The target is the uracil-DNA glycosylase-like domain-containing protein of a Gemmatimonadaceae bacterium.

Target sequence: MPTRARPEPVAGRISGASVAPLMPLDPQAPIRAILIGEAPGPRGADQSGIPFFGDRAGRPLYAALAAAGLVTFVGDPTGVPWDGRSLIGAGVRPIVTQVLLTNAYDRCPTDDGERFRAPTRTERQSPANLARLARDIDTAARRGADRICCLGKVAASVVQLLAQPLVVHALPHPSAQGLLNSAPGRGRGARMADLEAEWIARLASMLR

Starting binder sequence: MVEEIKEYLRRYLKYLKERYGDELADEMGFIEIQIELIGDVENEEVLGRIEDLKEVVENFPGGVYERLQRFYDRLK

The two are predicted to dock like this:
Amino acid sequence: MPTRARPEPVAGRISGASVAPLMPLDPQAPIRAILIGEAPGPRGADQSGIPFFGDRAGRPLYAALAAAGLVTFVGDPTGVPWDGRSLIGAGVRPIVTQVLLTNAYDRCPTDDGERFRAPTRTERQSPANLARLARDIDTAARRGADRICCLGKVAASVVQLLAQPLVVHALPHPSAQGLLNSAPGRGRGARMADLEAEWIARLASMLR
Amino acid sequence: MVEEIKEYLRRYLKYLKERYGDELADEMGFIEIQIELIGDVENEEVLGRIEDLKEVVENFPGGVYERLQRFYDRLK
């Protein structure tokens, strides 16, 4: 049962707080690409404090990073439910190399602490948010990044508002709905596992 | 039988919308697409779509996983 979102912070985490970008531990290490999603999800990144980590859409993303040799894990993710609370509670942490992960909006909004929603256009386009995303892009660029991978149309639309020097690639959002909507024939004749595998291979190739 | 599955899923979507609002928008959108695609396809494709639905709704309330399994068993 997807639990109605009641904030239940993982140690030191406040629900709805900013989710900082994930980048290599070594502050001198090069960055090849920046990946930009939409926003933290209430059962995933909002609880883990790590972009995509525990969001349903993050599962194929981290699989693509693993396939490209760009992530390892502290702890063992095998058999752990893919949600932010379970992953962090099991001691699982991703360590990335050569990529910076962030979101077009860095919070999971809620007006009442019980129901979560997508960010509004006003929230995504706020000067503070645009400045924050521009800083993430600049960080990656200064460390050698030559491309942005926008995951879904929301990310692409926010990035288009920025003056930034990198080549922009767009992929469909890897959510269940996003994969079906973007698939040939809207997934007719295909299983979701196949659509996920194709998306994983496409992102992994793009990141090489 | 296909119409019975689609009618059930439409009712379930209404329940989800009333209970969860926009929190499950991605999953509801996925279910909506599956309803649209279940149409005039072979039973084997319908079975595969039921399996994909079950994976997405595995922990959802109201016995949807079990109901989808019953539809699967009747079509198999």

Every structure and every effect on binding described here is a computed prediction, not a measurement.

## Variant 1: positions 19 and 48

Putting lysine in place of the binder's Arg19 and asparagine in place of Gly48 is likely a wash for binding. Arg19, in helix 1, only grazes the target, and lysine makes no lasting contact. In helix 3, Asn48 rests against the target's Arg191, replacing the glycine's backbone hydrogen bond to it. Salt bridges appear from binder Asp40 and Glu51 to target Arg188 and Arg191, respectively, without net benefit. The starting design remains the parent sequence.

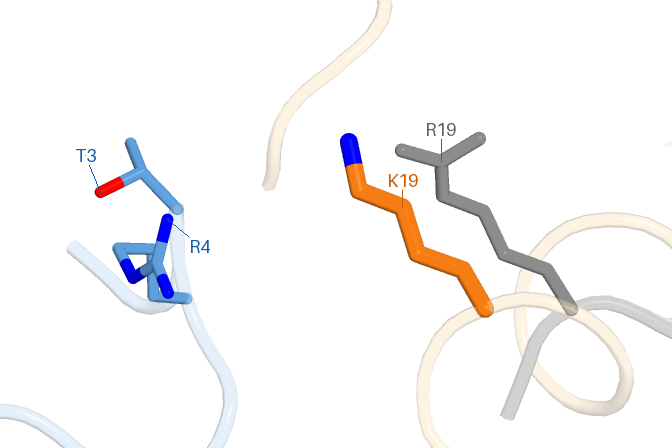
Lysine (orange) in place of Arg19 (gray), with the target's Thr3 and Arg4 (blue). Here and below, any dashes link polar atoms that lie close in one sampled model; the text counts only contacts that most of the models share.

## Variant 2: positions 45 and 51

The variant with lysine in place of Glu45 and glutamine in place of Glu51 shows poorer predicted binding. Position 45 loses its hydrogen bond to the backbone of target Gly189, while position 51 still just brushes target Arg191. Farther along helix 3, Glu55 loses its salt bridges to the target's Arg56 and Arg59. Making this helix more positive probably suits the arginine-rich surface badly, though neither substitution can be blamed alone.

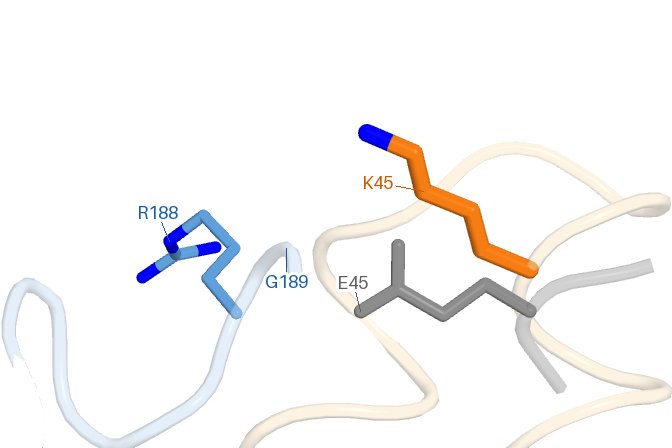
Lysine in place of Glu45, with target Arg188 and Gly189.

## Variant 3: position 33

Introduced into the parent sequence, phenylalanine in place of Ile33 produces a predicted loss in binding. This helix 2 isoleucine lies against the target's Leu180 and Arg186. The ring keeps Leu180 and reaches Gln177 and Asn181, but gives up Arg186. A compact, branched side chain seems to fit here better than a broad aromatic one.

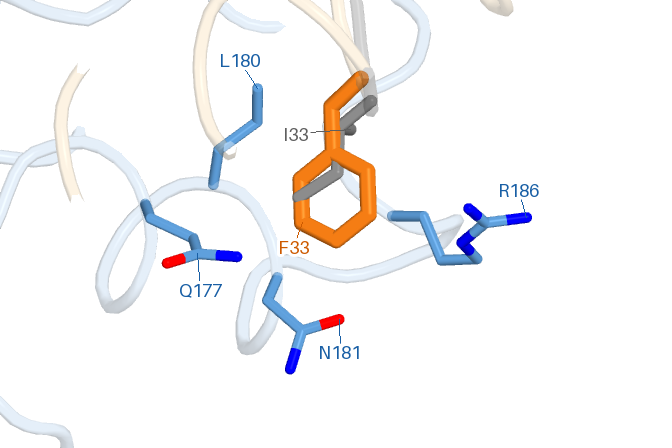
Phenylalanine in place of Ile33, with target Gln177, Leu180, Asn181 and Arg186.

## Variant 4: position 26

Glutamine in place of Asp26 leaves the binder's modelled hold on the target looser. From helix 2, the aspartate hydrogen-bonds to the target's Ser175 and the backbone of Gln177. Glutamine still touches Ser175 but makes neither bond. A short carboxylate is well suited to accepting hydrogen bonds at the start of a target helix, which may explain why a longer, neutral amide falls short.

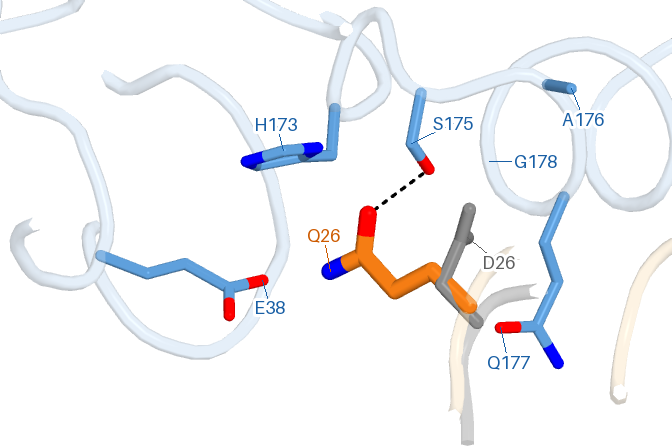
Glutamine in place of Asp26, with target residues including Ser175, Ala176 and Gln177.

## Variant 5: positions 26 and 49

Benchmarked against the parent sequence, the variant with tryptophan in place of Asp26 and histidine in place of Arg49 ranks far lower for predicted binding. The binder can no longer be placed reliably on the target. Tryptophan cannot accept hydrogen bonds as Asp26 does, and histidine may be too short to copy Arg49's bond to the backbone of target Gly187. Either change could contribute.

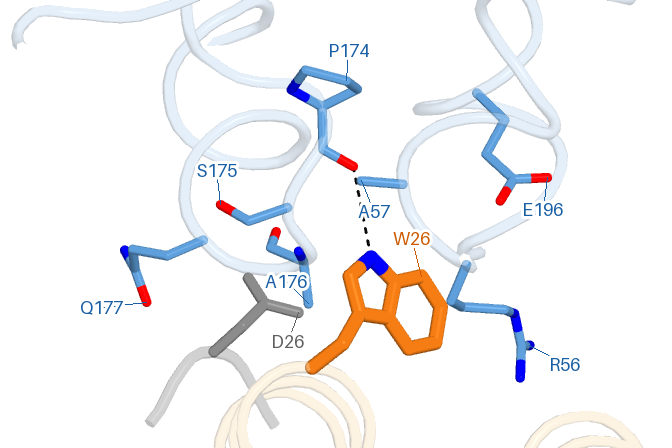
Tryptophan in place of Asp26, with target residues including Ser175, Ala176 and Gln177.

## Variant 6: position 30

Alanine in place of Phe30 is likely a setback for binding. The helix 2 ring nestles among the target's Ala176, Gln177, Leu180 and Met192, whereas alanine reaches only Ala176. Binder Gln34 also loses touch with target Leu180. New contacts elsewhere, including with target Val10, apparently cannot make up for leaving this largely nonpolar patch uncovered.

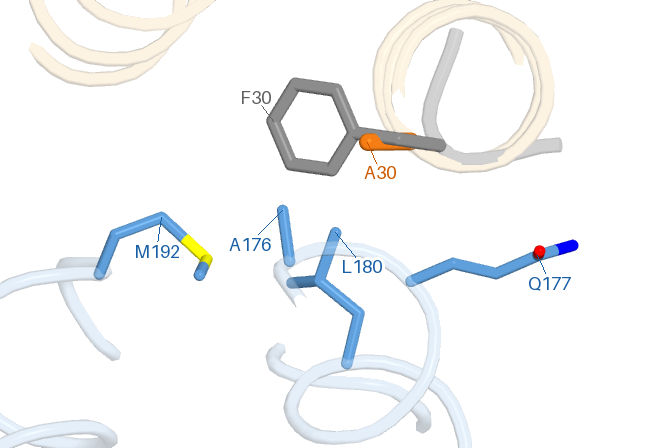
Alanine in place of Phe30, with target Ala176, Gln177, Leu180 and Met192.

## Variant 7: position 30

The variant with leucine in place of Phe30 shows much poorer predicted binding, and its position on the target is uncertain. Leucine is hydrophobic too, so the patch may need the flat shape of the ring in particular. The contacts do not explain why leucine fares worse than the smaller alanine.

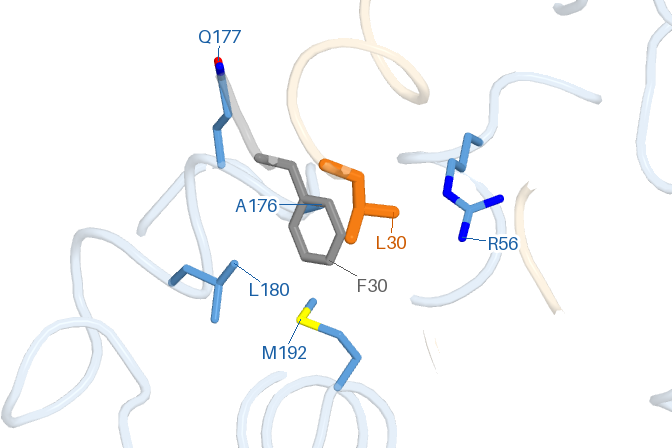
Leucine in place of Phe30, with target Arg56, Ala176, Gln177, Leu180 and Met192.

## Variant 8: position 59

Tyrosine in place of Asn59 produces no net change in computed binding. This binder loop position goes from having no stable contact to leaning on Pro7, near the target's N terminus. Rings often pack well against proline, but this peripheral contact seems to add little, and the substitution is not kept.

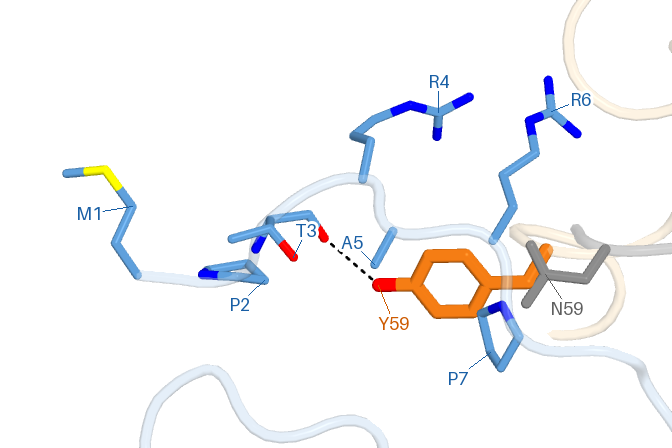
Tyrosine in place of Asn59, with the target's Met1 through Pro7.

## Variant 9: position 45

Proline in place of Glu45 is predicted to loosen the binder's hold. The hydrogen bond to the backbone of target Gly189 disappears, and proline finds no lasting contact of its own. Its side chain cannot hydrogen-bond, and it may also constrain helix 3. As with lysine here, losing the Gly189 bond accompanies a poorer result.

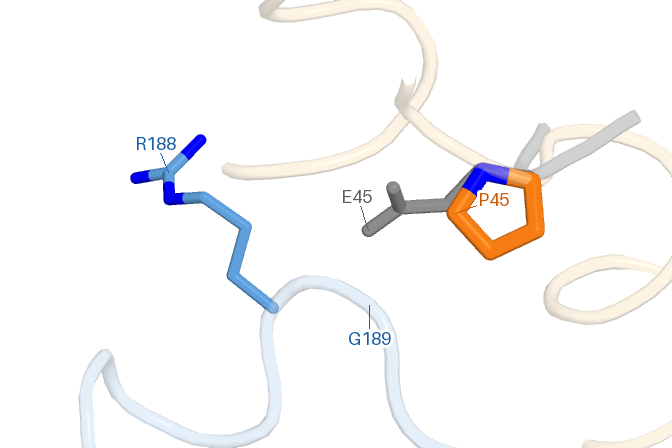
Proline in place of Glu45, with target Arg188 and Gly189.

## Variant 10: position 37

Compared with the parent sequence, the variant with valine in place of Leu37 ranks higher for predicted binding. Both residues pack against the target's Arg186, so the visible differences lie nearby. Binder Ile33 adds contact with target Asn181, Glu45 settles against target Arg188, and Arg49 bonds to the backbone of target Arg186. The shorter side chain on helix 2 may let this target loop fit more snugly. The variant becomes the parent sequence.

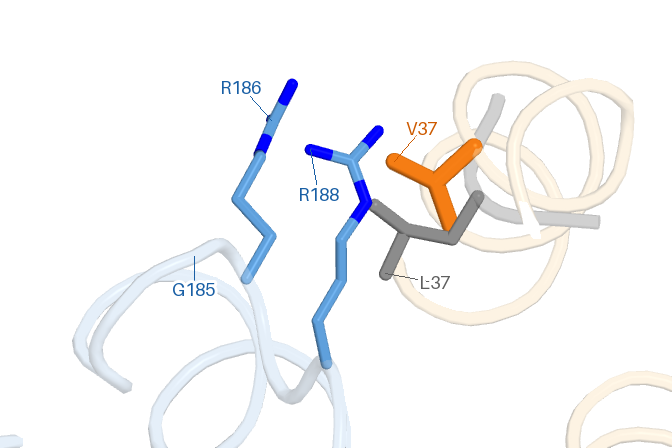
Valine in place of Leu37, with target Gly185, Arg186 and Arg188.

## Variant 11: positions 45 and 52

Tyrosine in place of both Glu45 and Asp52 is likely a major setback, and no dependable binding arrangement emerges. In the parent sequence, Asp52 forms a salt bridge with the target's Arg191 and a hydrogen bond to the backbone of Met192, packing against both. Glu45 holds target Arg188 and Gly189. Bulky neutral rings probably cannot reproduce these interactions, although the effects of the two substitutions cannot be separated.

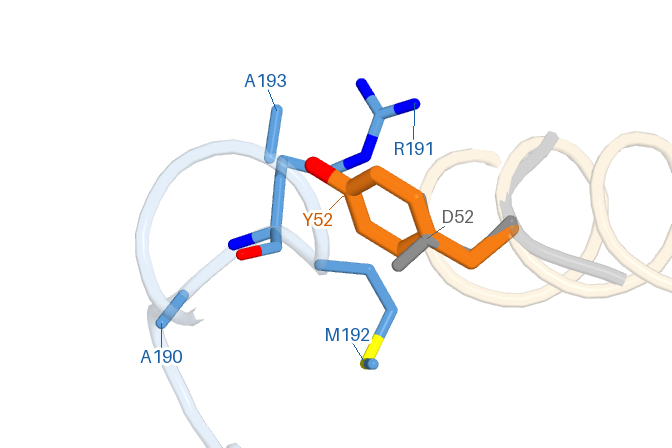
Tyrosine in place of Asp52, laid onto the parent's pose, with target Ala190, Arg191, Met192 and Ala193.

## Variant 12: position 29

The variant with tyrosine in place of Gly29 shows far poorer modelled binding. Glycine scarcely meets the target's Gln177. Tyrosine packs against Gln177, Leu180 and Asn181 and hydrogen-bonds to Asn181 and Arg186, but the binder shifts. Its helix 2 neighbors Phe30, Ile33 and Gln34 lose their contacts with target Gln177, Asn181 and Leu180, respectively. The ring seems to act as a wedge, making its own contacts at the expense of the overall fit.

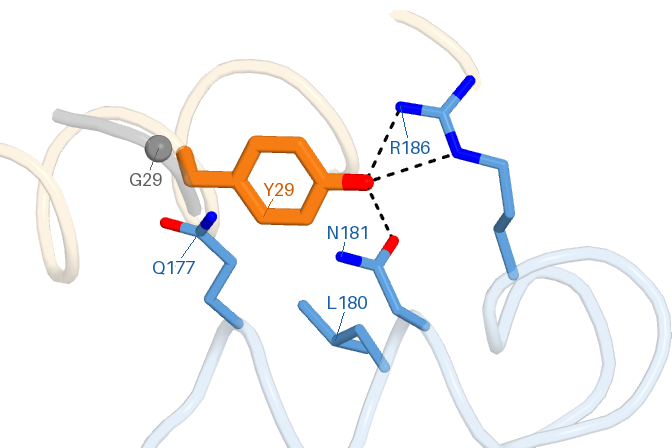
Tyrosine in place of Gly29, with target Gln177, Leu180, Asn181 and Arg186.

## Variant 13: position 40

Introduced into the parent sequence, glutamate in place of Asp40 produces no net change in predicted binding. The longer side chain turns a glancing contact between this binder loop and target Arg188 into a salt bridge. Such a pair may gain little if it stays exposed to water. Asp40 is retained.

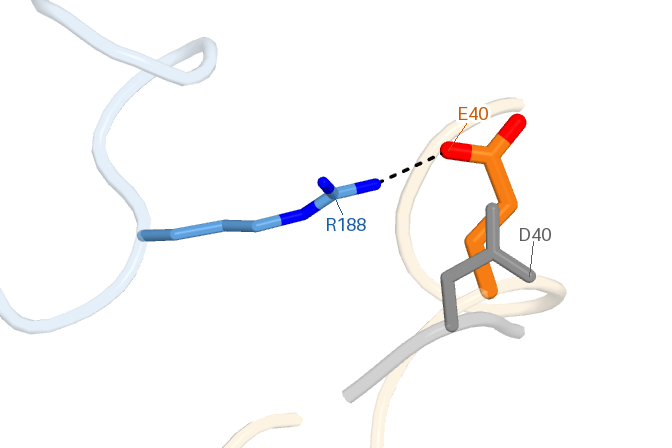
Glutamate in place of Asp40, with target Arg188.

## Variant 14: positions 20 and 55

Isoleucine in place of Tyr20, together with lysine in place of Glu55, leaves the predicted hold much looser. Neither new residue keeps a steady contact. Tyr20, in helix 1, only skims the target's Arg115, whereas Glu55 forms salt bridges with the target's Arg56 and Arg59. Reversing that charge is the more obvious suspect, but a contribution from position 20 cannot be excluded.

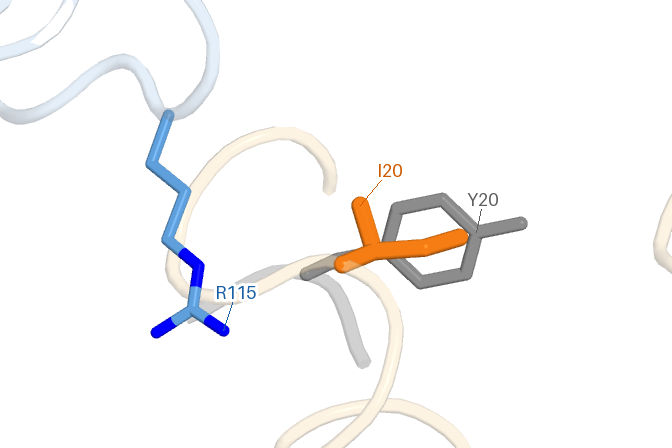
Isoleucine in place of Tyr20, with target Arg115.

## Variant 15: positions 24 and 60

Benchmarked against the parent sequence, the variant with tyrosine in place of Leu24 and leucine in place of Phe60 ranks higher for predicted binding. Leu24, in helix 2, hardly reaches the target's Arg43, but tyrosine packs against it, a pairing that suits an aromatic ring and arginine's flat, charged end. Leu60, in a loop, brushes Arg43 where phenylalanine had no stable contact. Binder Glu23 gains a backbone hydrogen bond to Arg43, and Val56 meets target Ala176. The gain belongs to the pair, and both substitutions join the parent sequence.

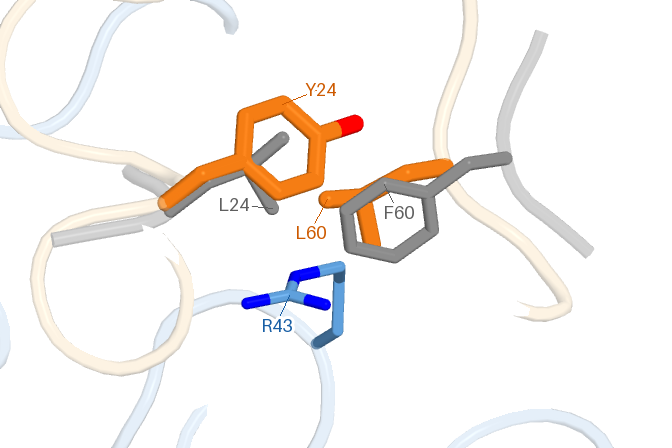
Tyrosine in place of Leu24 and leucine in place of Phe60, with target Arg43.

## Variant 16: positions 30 and 34

Alanine in place of Phe30 with serine in place of Gln34 is likely a setback. Alanine again reaches only the target's Ala176, and serine does not maintain the glutamine's contact with Leu180. The binder also loses backbone hydrogen bonds from Asp40 and Gly48 to target Arg188 and Arg191. Since alanine alone is unfavorable in the earlier parent, the serine's share is unclear.

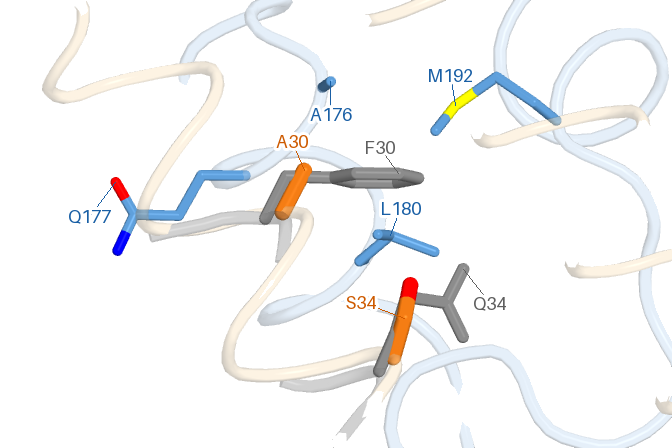
Alanine in place of Phe30 and serine in place of Gln34, with target Ala176, Gln177, Leu180 and Met192.

## Variant 17: positions 40 and 45

The variant with glutamine in place of both Asp40 and Glu45 shows poorer predicted binding. Position 40 loses its backbone hydrogen bond to the target's Arg188, and position 45 now only grazes Arg188 and Gly189. Binder Val37 and Arg49 move from target Arg186 to Arg188 and Gly187, respectively. Neutral amides probably hold this positively charged loop less well than acids do, though the two changes are tested only together.

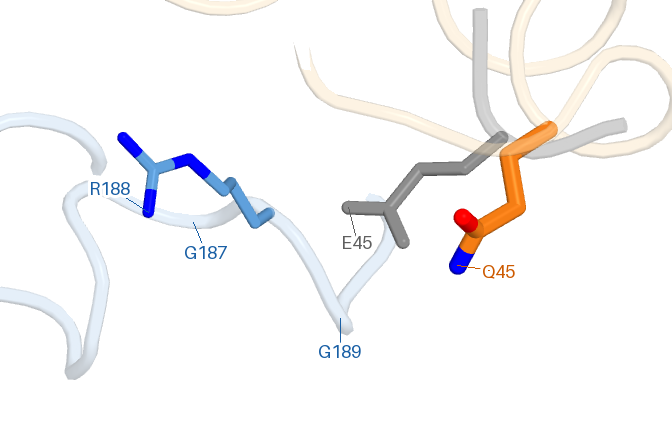
Glutamine in place of Glu45, with target Gly187, Arg188 and Gly189.

## What the target favors

The best design is variant 15, carrying Tyr24, Val37 and Leu60. Its predicted binding is far better than that of the starting design, and its interface is modelled with confidence.

Final binder sequence: MVEEIKEYLRRYLKYLKERYGDEYADEMGFIEIQIEVIGDVENEEVLGRIEDLKEVVENLPGGVYERLQRFYDRLK

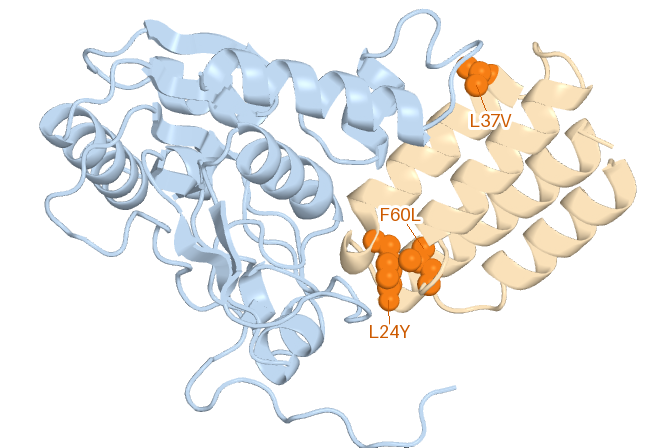
The final complex, with the target pale blue, the binder pale orange and the side chains that differ from the start as orange spheres.

The predictions favor a closely fitted center on binder helix 2. Phe30 covers the target's Ala176, Gln177, Leu180 and Met192, flanked by Ile33 and Gln34 on Leu180. Asp26 supplies a short hydrogen-bond acceptor for target Ser175 and Gln177, and Gly29 leaves room for close approach. Valine is preferred to leucine at position 37, and Tyr24 with Leu60 suits the area around target Arg43.

Around this center, the predictions favor acidic side chains facing the target's arginines. Binder Glu27 pairs with Arg43, Glu36 with Arg186, Glu51 and Asp52 with Arg191, and Glu55 with Arg56 and Arg59, while Glu45 holds Arg188 and Gly189. The evidence for these acids varies: Glu27 and Glu36 are never substituted, and only Glu45 is tested alone.

The models argue against aromatic bulk at positions 29 and 33, replacing Phe30 or Asp26, and stripping negative charge from helix 3. Extra contacts at the rim, as at positions 40 and 59, bring no predicted gain by themselves.